Designing a minibinder for Prosopis TPD1 protein homolog 1-like

Target sequence: MAIAALVLQGGENFQEMVKVKGDLACSSDFVNANTTGPVGTLPSGTPVFFVTITNICPSNCRISNLYLKCESFTSEIPISPNVFRRVGPNDCLVNDGLPIGIGNVVTFEYAHPHIFNLSVLSLRCLS

Starting binder: NDEEEEFFNKLKIAVPIAVTDLYTSVKQELMSADPKEEKDLEKKEKKVLKLLEELKEDVDIEKLIEIIAKAVALDPDVAEEVAEALQ

Co-folded model of the target and the binder:
Amino acid sequence: MAIAALVLQGGENFQEMVKVKGDLACSSDFVNANTTGPVGTLPSGTPVFFVTITNICPSNCRISNLYLKCESFTSEIPISPNVFRRVGPNDCLVNDGLPIGIGNVVTFEYAHPHIFNLSVLSLRCLS
Amino acid sequence: NDEEEEFFNKLKIAVPIAVTDLYTSVKQELMSADPKEEKDLEKKEKKVLKLLEELKEDVDIEKLIEIIAKAVALDPDVAEEVAEALQ
Repeated sequence: MAIAALVLQGGENFQEMVKVKGDLACSSDFVNANTTGPVGTLPSGTPVFFVTITNICPSNCRISNLYLKCESFTSEIPISPNVFRRVGPNDCLVNDGLPIGIGNVVTFEYAHPHIFNLSVLSLRCLS
Repeated sequence: NDEEEEFFNKLKIAVPIAVTDLYTSVKQELMSADPKEEKDLEKKEKKVLKLLEELKEDVDIEKLIEIIAKAVALDPDVAEEVAEALQ
């Protein structure tokens, strides 16, 4: 009760947090999606980029059904579909939608002439 | 207790980030490495990749400390990065 009241008061000052029923303010900020590179080059000349997706939830929540905005993602090298795959025009599924525990890392590499700016599209927070 | 769990959660976040930074740094060094540096960097890359693979699954505190120790042995800057994240 007291913690919930404090969250509501804070929300009035910064109306950017939406409290989700059953979750502790599930937020895209609980996912760190980082792309680094180039970390290599294919014989074709295509650069290779390294992607890290980490659950950084401060309240020890698990994250499932994680989708990223991925533009028209494609890769010259294959990526395991269970790790990362495109499911729509700007919609990529991470870890086959399965829960990612706090601090757990999903990693993969892709090869494409240009970097993709991957950001969270949607997620679900599980306790 | 709550303080131990909070510390553990901070480590669970800080360590994967630090190990990832180390891995990408090594990969980028390899792209510009001289032949005499290349073999040592490849060994370092493989060791760091193994640490990342271990972090793909839930780890207890003992394993997390072991991973930190191994990462620091490969690059002492990891200790500073983790320490800053804990502040």

All structures and binding effects here are inferred by computation, and none has been observed in an experiment.

Trial 1. In silico, the I13L+P16K+Y23Q+D58L variant's affinity falls far below that of the starting design. In the starting binder, I13 rests against target I56 and I102, P16 against target G103 and V105, and Y23 against target F50, while D58 hydrogen bonds to target N104. The variant cannot be placed on the target reliably, so there are no new contacts to read. Putting polar groups against nonpolar surface may hurt, but no single replacement can be blamed. The starting design stays.

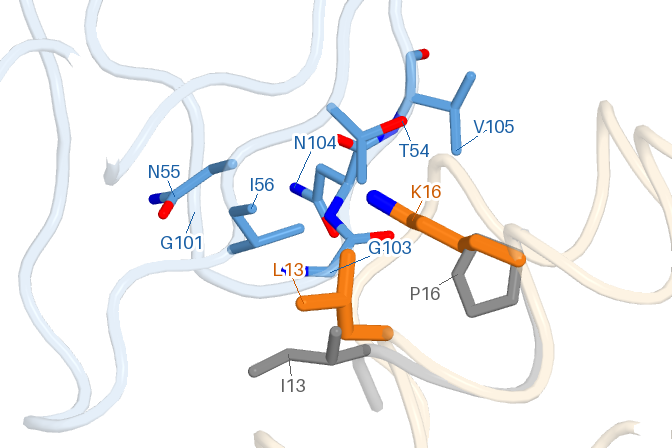
I13L and P16K laid onto the earlier design's pose near target I56, G103 and V105, with old side chains in gray, new ones in orange and target residues in blue. Dashes in these pictures mark polar contacts in a single prediction; the text follows the consensus of the predictions, so the two can differ.

Trial 2. If we introduce T20I+K56R, the prediction is much tighter binding. In the binder's first helix, I20 keeps threonine's contact with target T52 and also reaches target V105, plausibly because a larger, fully nonpolar side chain covers these strand residues better. In the second helix, R56 hydrogen bonds to target N95, where lysine bonded to target T107. Binder D58 also gains a salt bridge with target R62, though some packing against target F50 and I102 is lost. Both replacements go into the best design so far.

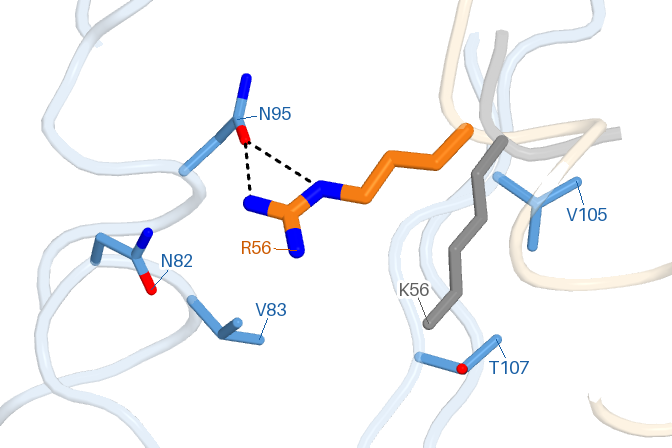
K56R with target N95, V105 and T107.

Trial 3. Introduced into the binder, I20T+M31Q gives a predicted affinity that is badly compromised. Back as threonine, binder position 20 touches target T52 but no longer V105. Binder M31 lies across target P38, V39 and G40, whereas Q31 keeps only the packing with V39 and hydrogen bonds to the backbone of P38. Both replacements trade nonpolar surface for polar groups, which likely explains the loss, though their shares are unknown. Neither is kept.

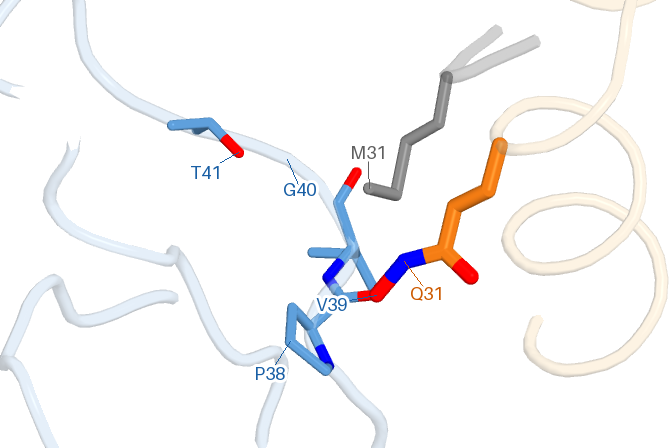
M31Q beside target P38, V39 and G40.

Trial 4. In the presence of R56K, modelled binding appears unaffected. The pose shifts, and the binder's lysine returns to target T107, giving up arginine's hydrogen bond to target N95. Either long, basic side chain seems able to find a partner here. Since this undoes only one part of trial 2, it points to T20I as the main source of that gain. R56 stays.

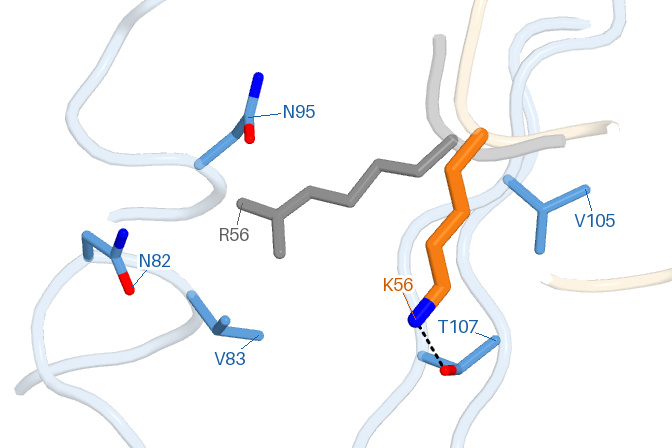
R56K with target N95, V105 and T107.

Trial 5. The P16V variant's computed affinity improves greatly over the best design so far. Binder V16 retains proline's contacts with target G103 and V105 and adds target T54. Valine also restores the backbone NH that proline lacks, so it may steady the first helix as well as fill this spot better. Along that helix, binder E5 gains a hydrogen bond to target N60, and binder N9 and T24 recover their contacts with target I102 and F50, respectively. V16 is carried forward.

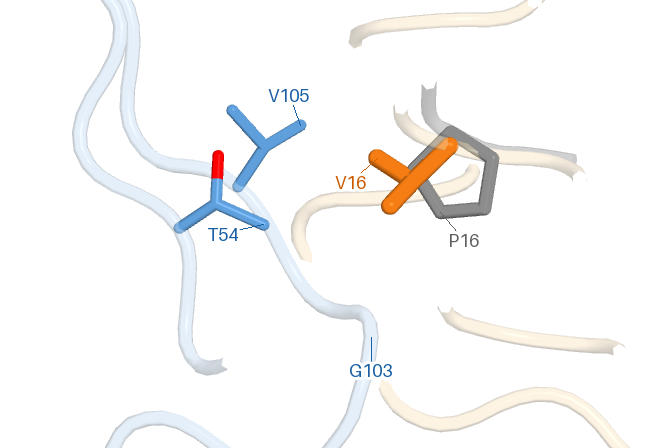
P16V with target T54, G103 and V105.

Trial 6. With S32N, what we expect to see is steady binding. This position in the binder's first helix makes no lasting contact with the target as serine or as asparagine, so exchanging small polar side chains has little to act on. S32 stays.

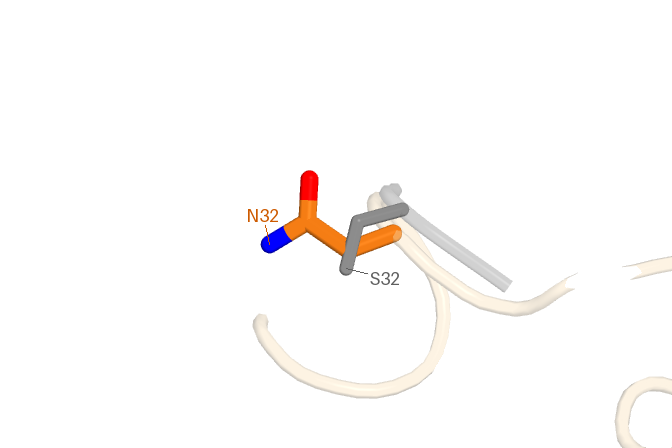
S32N, with no target residue close enough to be drawn.

Trial 7. Placed in the binder, E57M gives a predicted affinity that is conserved. Glutamate at this loop position only grazes target N104, and methionine does the same. The nonpolar side chain apparently finds nothing to bury itself against, and it is not adopted.

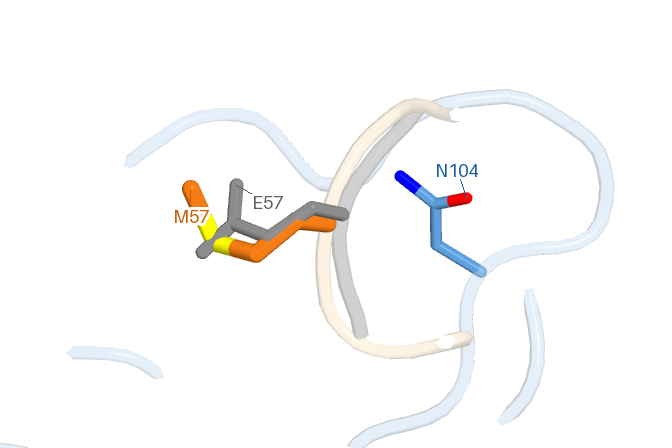
E57M near target N104.

Trial 8. With E57Q in place, computed binding appears unchanged. The binder's glutamine again just brushes target N104. Acidic, nonpolar and neutral polar side chains all fare alike here, suggesting that this one contributes little to the interface. E57 stays.

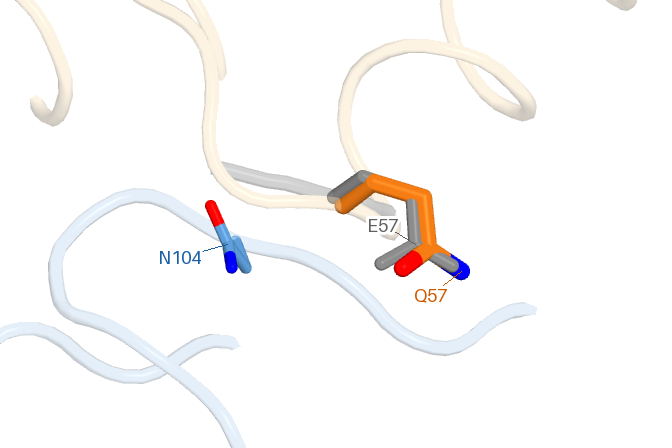
E57Q near target N104.

Trial 9. In silico, the E5R+K12A+L55I+D58I variant's affinity declines steeply relative to the best design so far. No dependable pose emerges, so only the old contacts can guide us. Binder E5 hydrogen bonds to target N60, K12 skims target I102 and G103, and the L55 backbone pairs with that of target V105. Binder D58 forms a salt bridge with target R62 and a hydrogen bond to N104, neither of which an isoleucine side chain can make. That is one plausible cause among several, and the whole set is dropped.

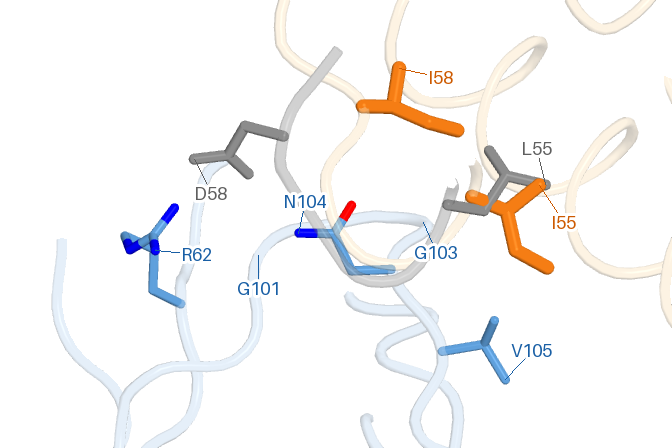
L55I and D58I laid onto the earlier design's pose near target R62, N104 and V105.

Trial 10. If we introduce K27E, the model shows steady binding. Binder K27 touches target V39 and forms a salt bridge with target E109. Glutamate loses the bridge but lies against target T36 and V39, while neighboring contacts rearrange. Since even a charge reversal is tolerated, the bridge looks dispensable, perhaps because the side chain's carbon stem still supplies packing. The replacement is not kept.

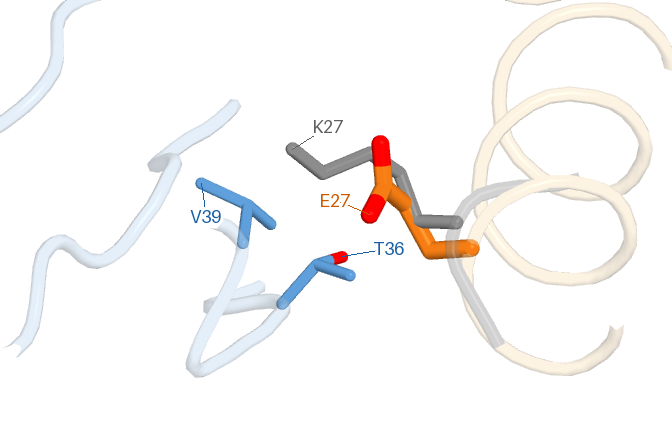
K27E with target T36 and V39, the old binder laid onto the new pose.

Trial 11. Introduced together, E3A+F8Y give an expected affinity that is essentially the same. Both sit early in the binder's first helix, and neither engages the target consistently before or after. Removing a charge and adding a hydroxyl away from the interface seem to matter little, so E3 and F8 remain.

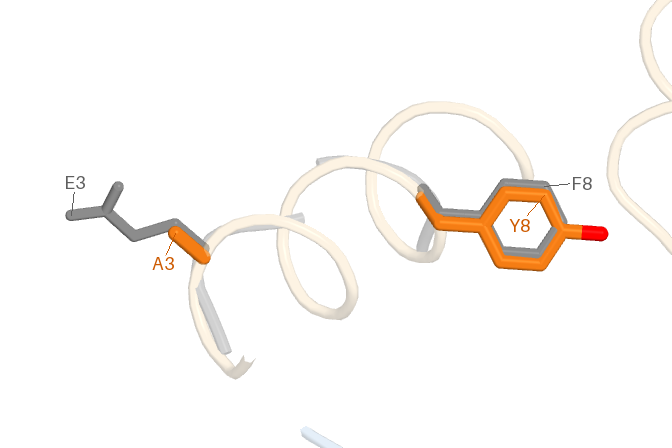
E3A and F8Y, with no target residue near enough to be drawn.

Trial 12. In the presence of V16I, predicted binding appears greatly diminished. Binder I16 touches target T54, G103 and V105, as valine does, and adds N104. Farther along the helix, however, binder I20 loses target V105 and binder T24 loses target F50. The contacts alone do not explain so large a drop. One reading is that space is tight over G103, so valine fits while an extra carbon pushes the helix out of place. V16 stays.

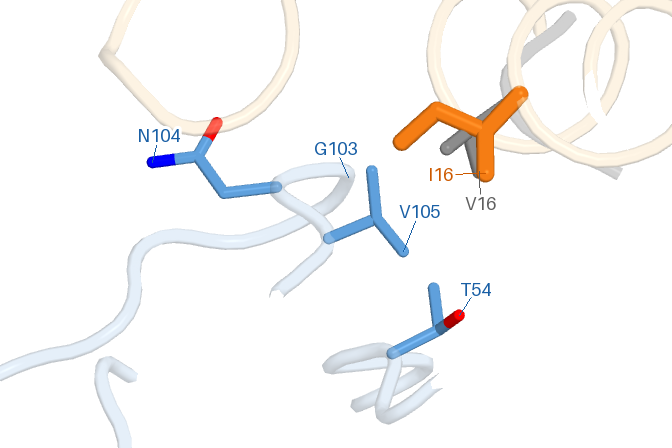
V16I with target T54, G103, N104 and V105.

Trial 13. The Y23H variant's modelled affinity is on par with the best design so far. The binder's histidine meets target F50 as tyrosine does, so a smaller aromatic ring seems sufficient. Binder L49 and L52 now reach F50 while binder T24 loses it, which may even things out. Y23 is retained.

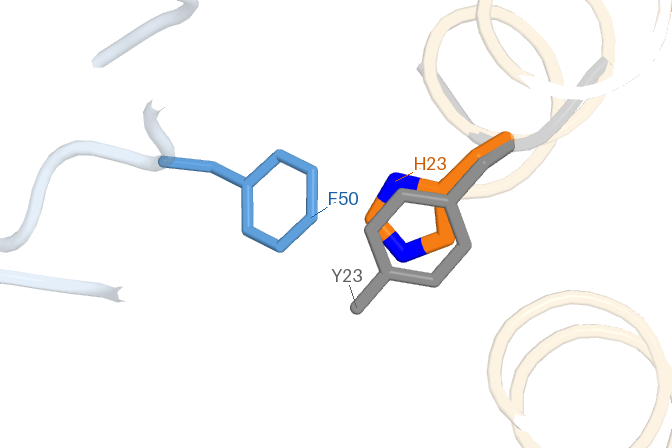
Y23H against target F50, the old binder laid onto the new pose.

Trial 14. With E5A+N9S+I13L+L55A, what we expect to see is looser binding. Binder A5 cannot make glutamate's hydrogen bond to target N60, although S9 still touches target I102 as asparagine did. Binder L13 keeps target I56 but loses I102, and A55 only skims target G103, without the backbone pairing to V105. Binder V16 also slips off target T54 and G103. The cost may be spread over this whole patch, and none of the replacements is kept.

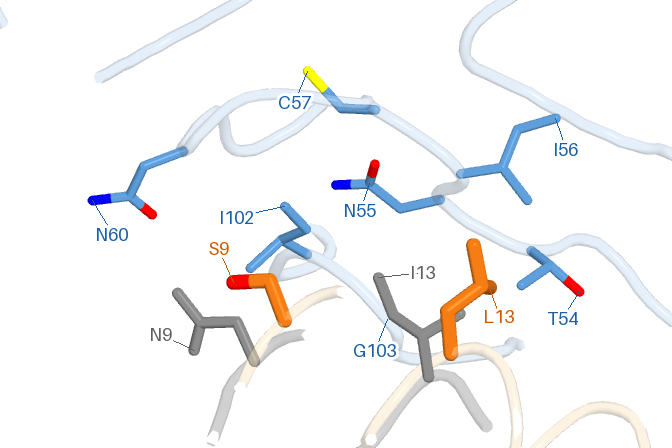
I13L and N9S near target I56, N60 and I102.

Trial 15. Introduced into the binder, I17F+K27R+E57Y+D77K gives a predicted affinity that is improved. Binder I17 has no persistent target contact, but the larger ring of F17 reaches target N32, T54 and I56. Binder R27 keeps lysine's packing with target V39 and its salt bridge to E109, and adds a hydrogen bond to the V39 backbone. Binder Y57 still only grazes target N104, and position 77, in the fourth helix, stays out of contact. F17 and R27 are the likeliest contributors, though neither is tested alone. All these replacements enter the best design so far.

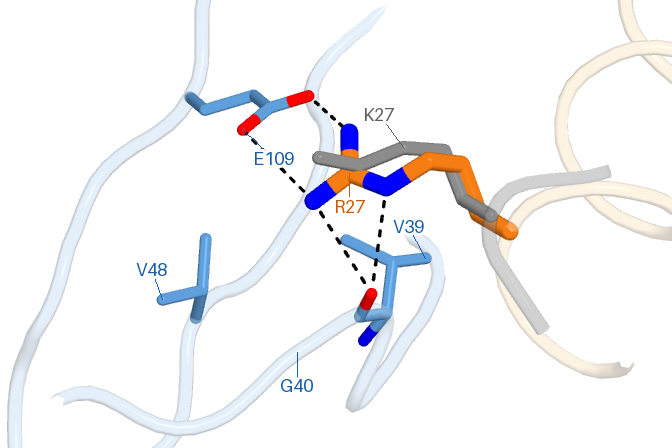
K27R with target V39, G40 and E109.

Trial 16. In the presence of L55F, computed binding appears unaffected. Binder F55 preserves the backbone pairing with target V105 and adds a backbone hydrogen bond to target N104. Meanwhile, binder R56 loses its bond to target N95 and binder D58 its salt bridge with target R62. Gains and losses may cancel, and the larger side chain shows no clear advantage. L55 stays.

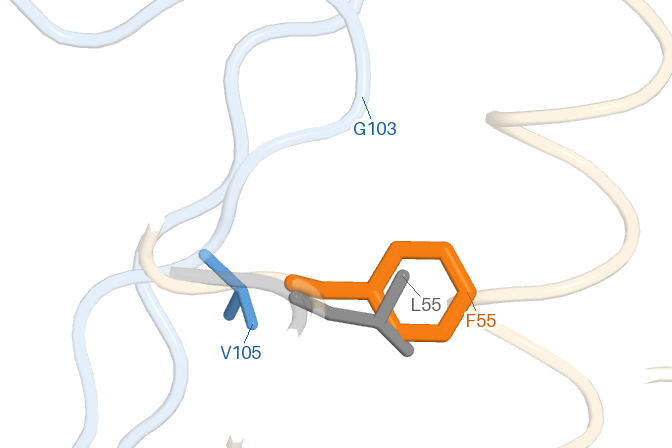
L55F near target G103 and V105.

Trial 17. In silico, the T24I+L55S variant's affinity matches that of the best design so far. Binder I24 keeps threonine's contact with target T36 and adds target F50, and binder S55 still pairs with the backbone of target V105. Leucine, phenylalanine and serine all support that bond, suggesting that backbone placement matters more than side-chain size, although I24 could be masking a cost of serine. Neither replacement is adopted.

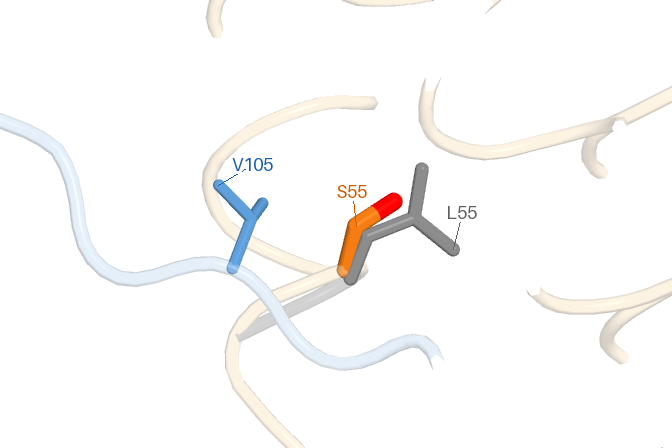
L55S beside target V105.

Trial 18. If we introduce A85W, the prediction is steady binding. Near the end of the binder's fourth helix, neither alanine nor tryptophan holds a stable contact with the target. The large ring apparently finds no lasting partner, and A85 stays.

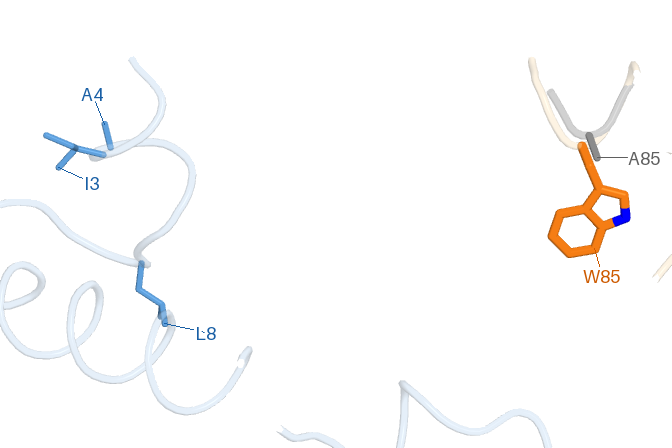
A85W with target I3, A4 and L8.

The best design overall comes from trial 15. It carries P16V+I17F+T20I+K27R+K56R+E57Y+D77K and is predicted to bind far better than the starting design, with a confidently modelled interface.

Final binder: NDEEEEFFNKLKIAVVFAVIDLYTSVRQELMSADPKEEKDLEKKEKKVLKLLEELRYDVDIEKLIEIIAKAVALDPKVAEEVAEALQ

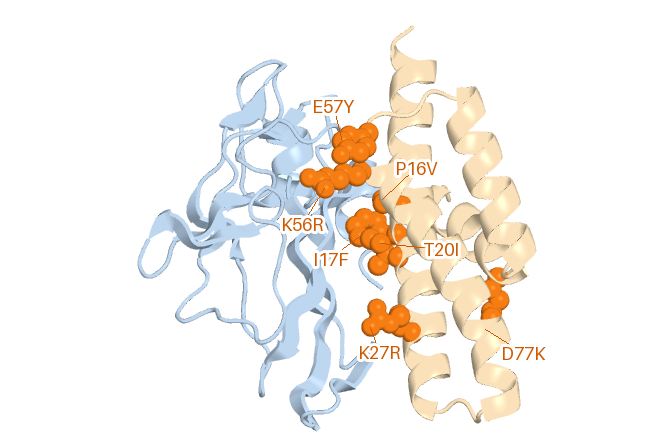
The whole final complex, with the target in pale blue, the binder in pale orange and the side chains that differ from the start as orange spheres.

For this target, the predictions favor a binder helix that lays well-fitted nonpolar side chains across the strands bearing target T52, T54 and V105. The best evidence is for valine at binder position 16, where both proline and isoleucine do much worse, and for isoleucine at position 20. Phenylalanine at binder position 17 probably extends this patch toward target N32 and I56. On either side, the favored design keeps I13 against target I56 and I102, an aromatic ring at position 23 against target F50, and M31 over target P38 to G40.

Among polar contacts, the predictions favor keeping the backbone of binder residue 55 paired with target V105, and D58 near target N104 and R62, although D58 is only ever replaced alongside other residues. Arginine fits at binder positions 27 and 56, but the salt bridge to target E109 and the bond to target N95 can each be lost with little predicted cost. Avoid going larger than valine at binder position 16, making positions 20 and 31 polar together, or changing several established contacts at once. Little predicted gain comes from the replacements tried at binder positions 3, 8, 32 and 85, or from changing position 57 alone.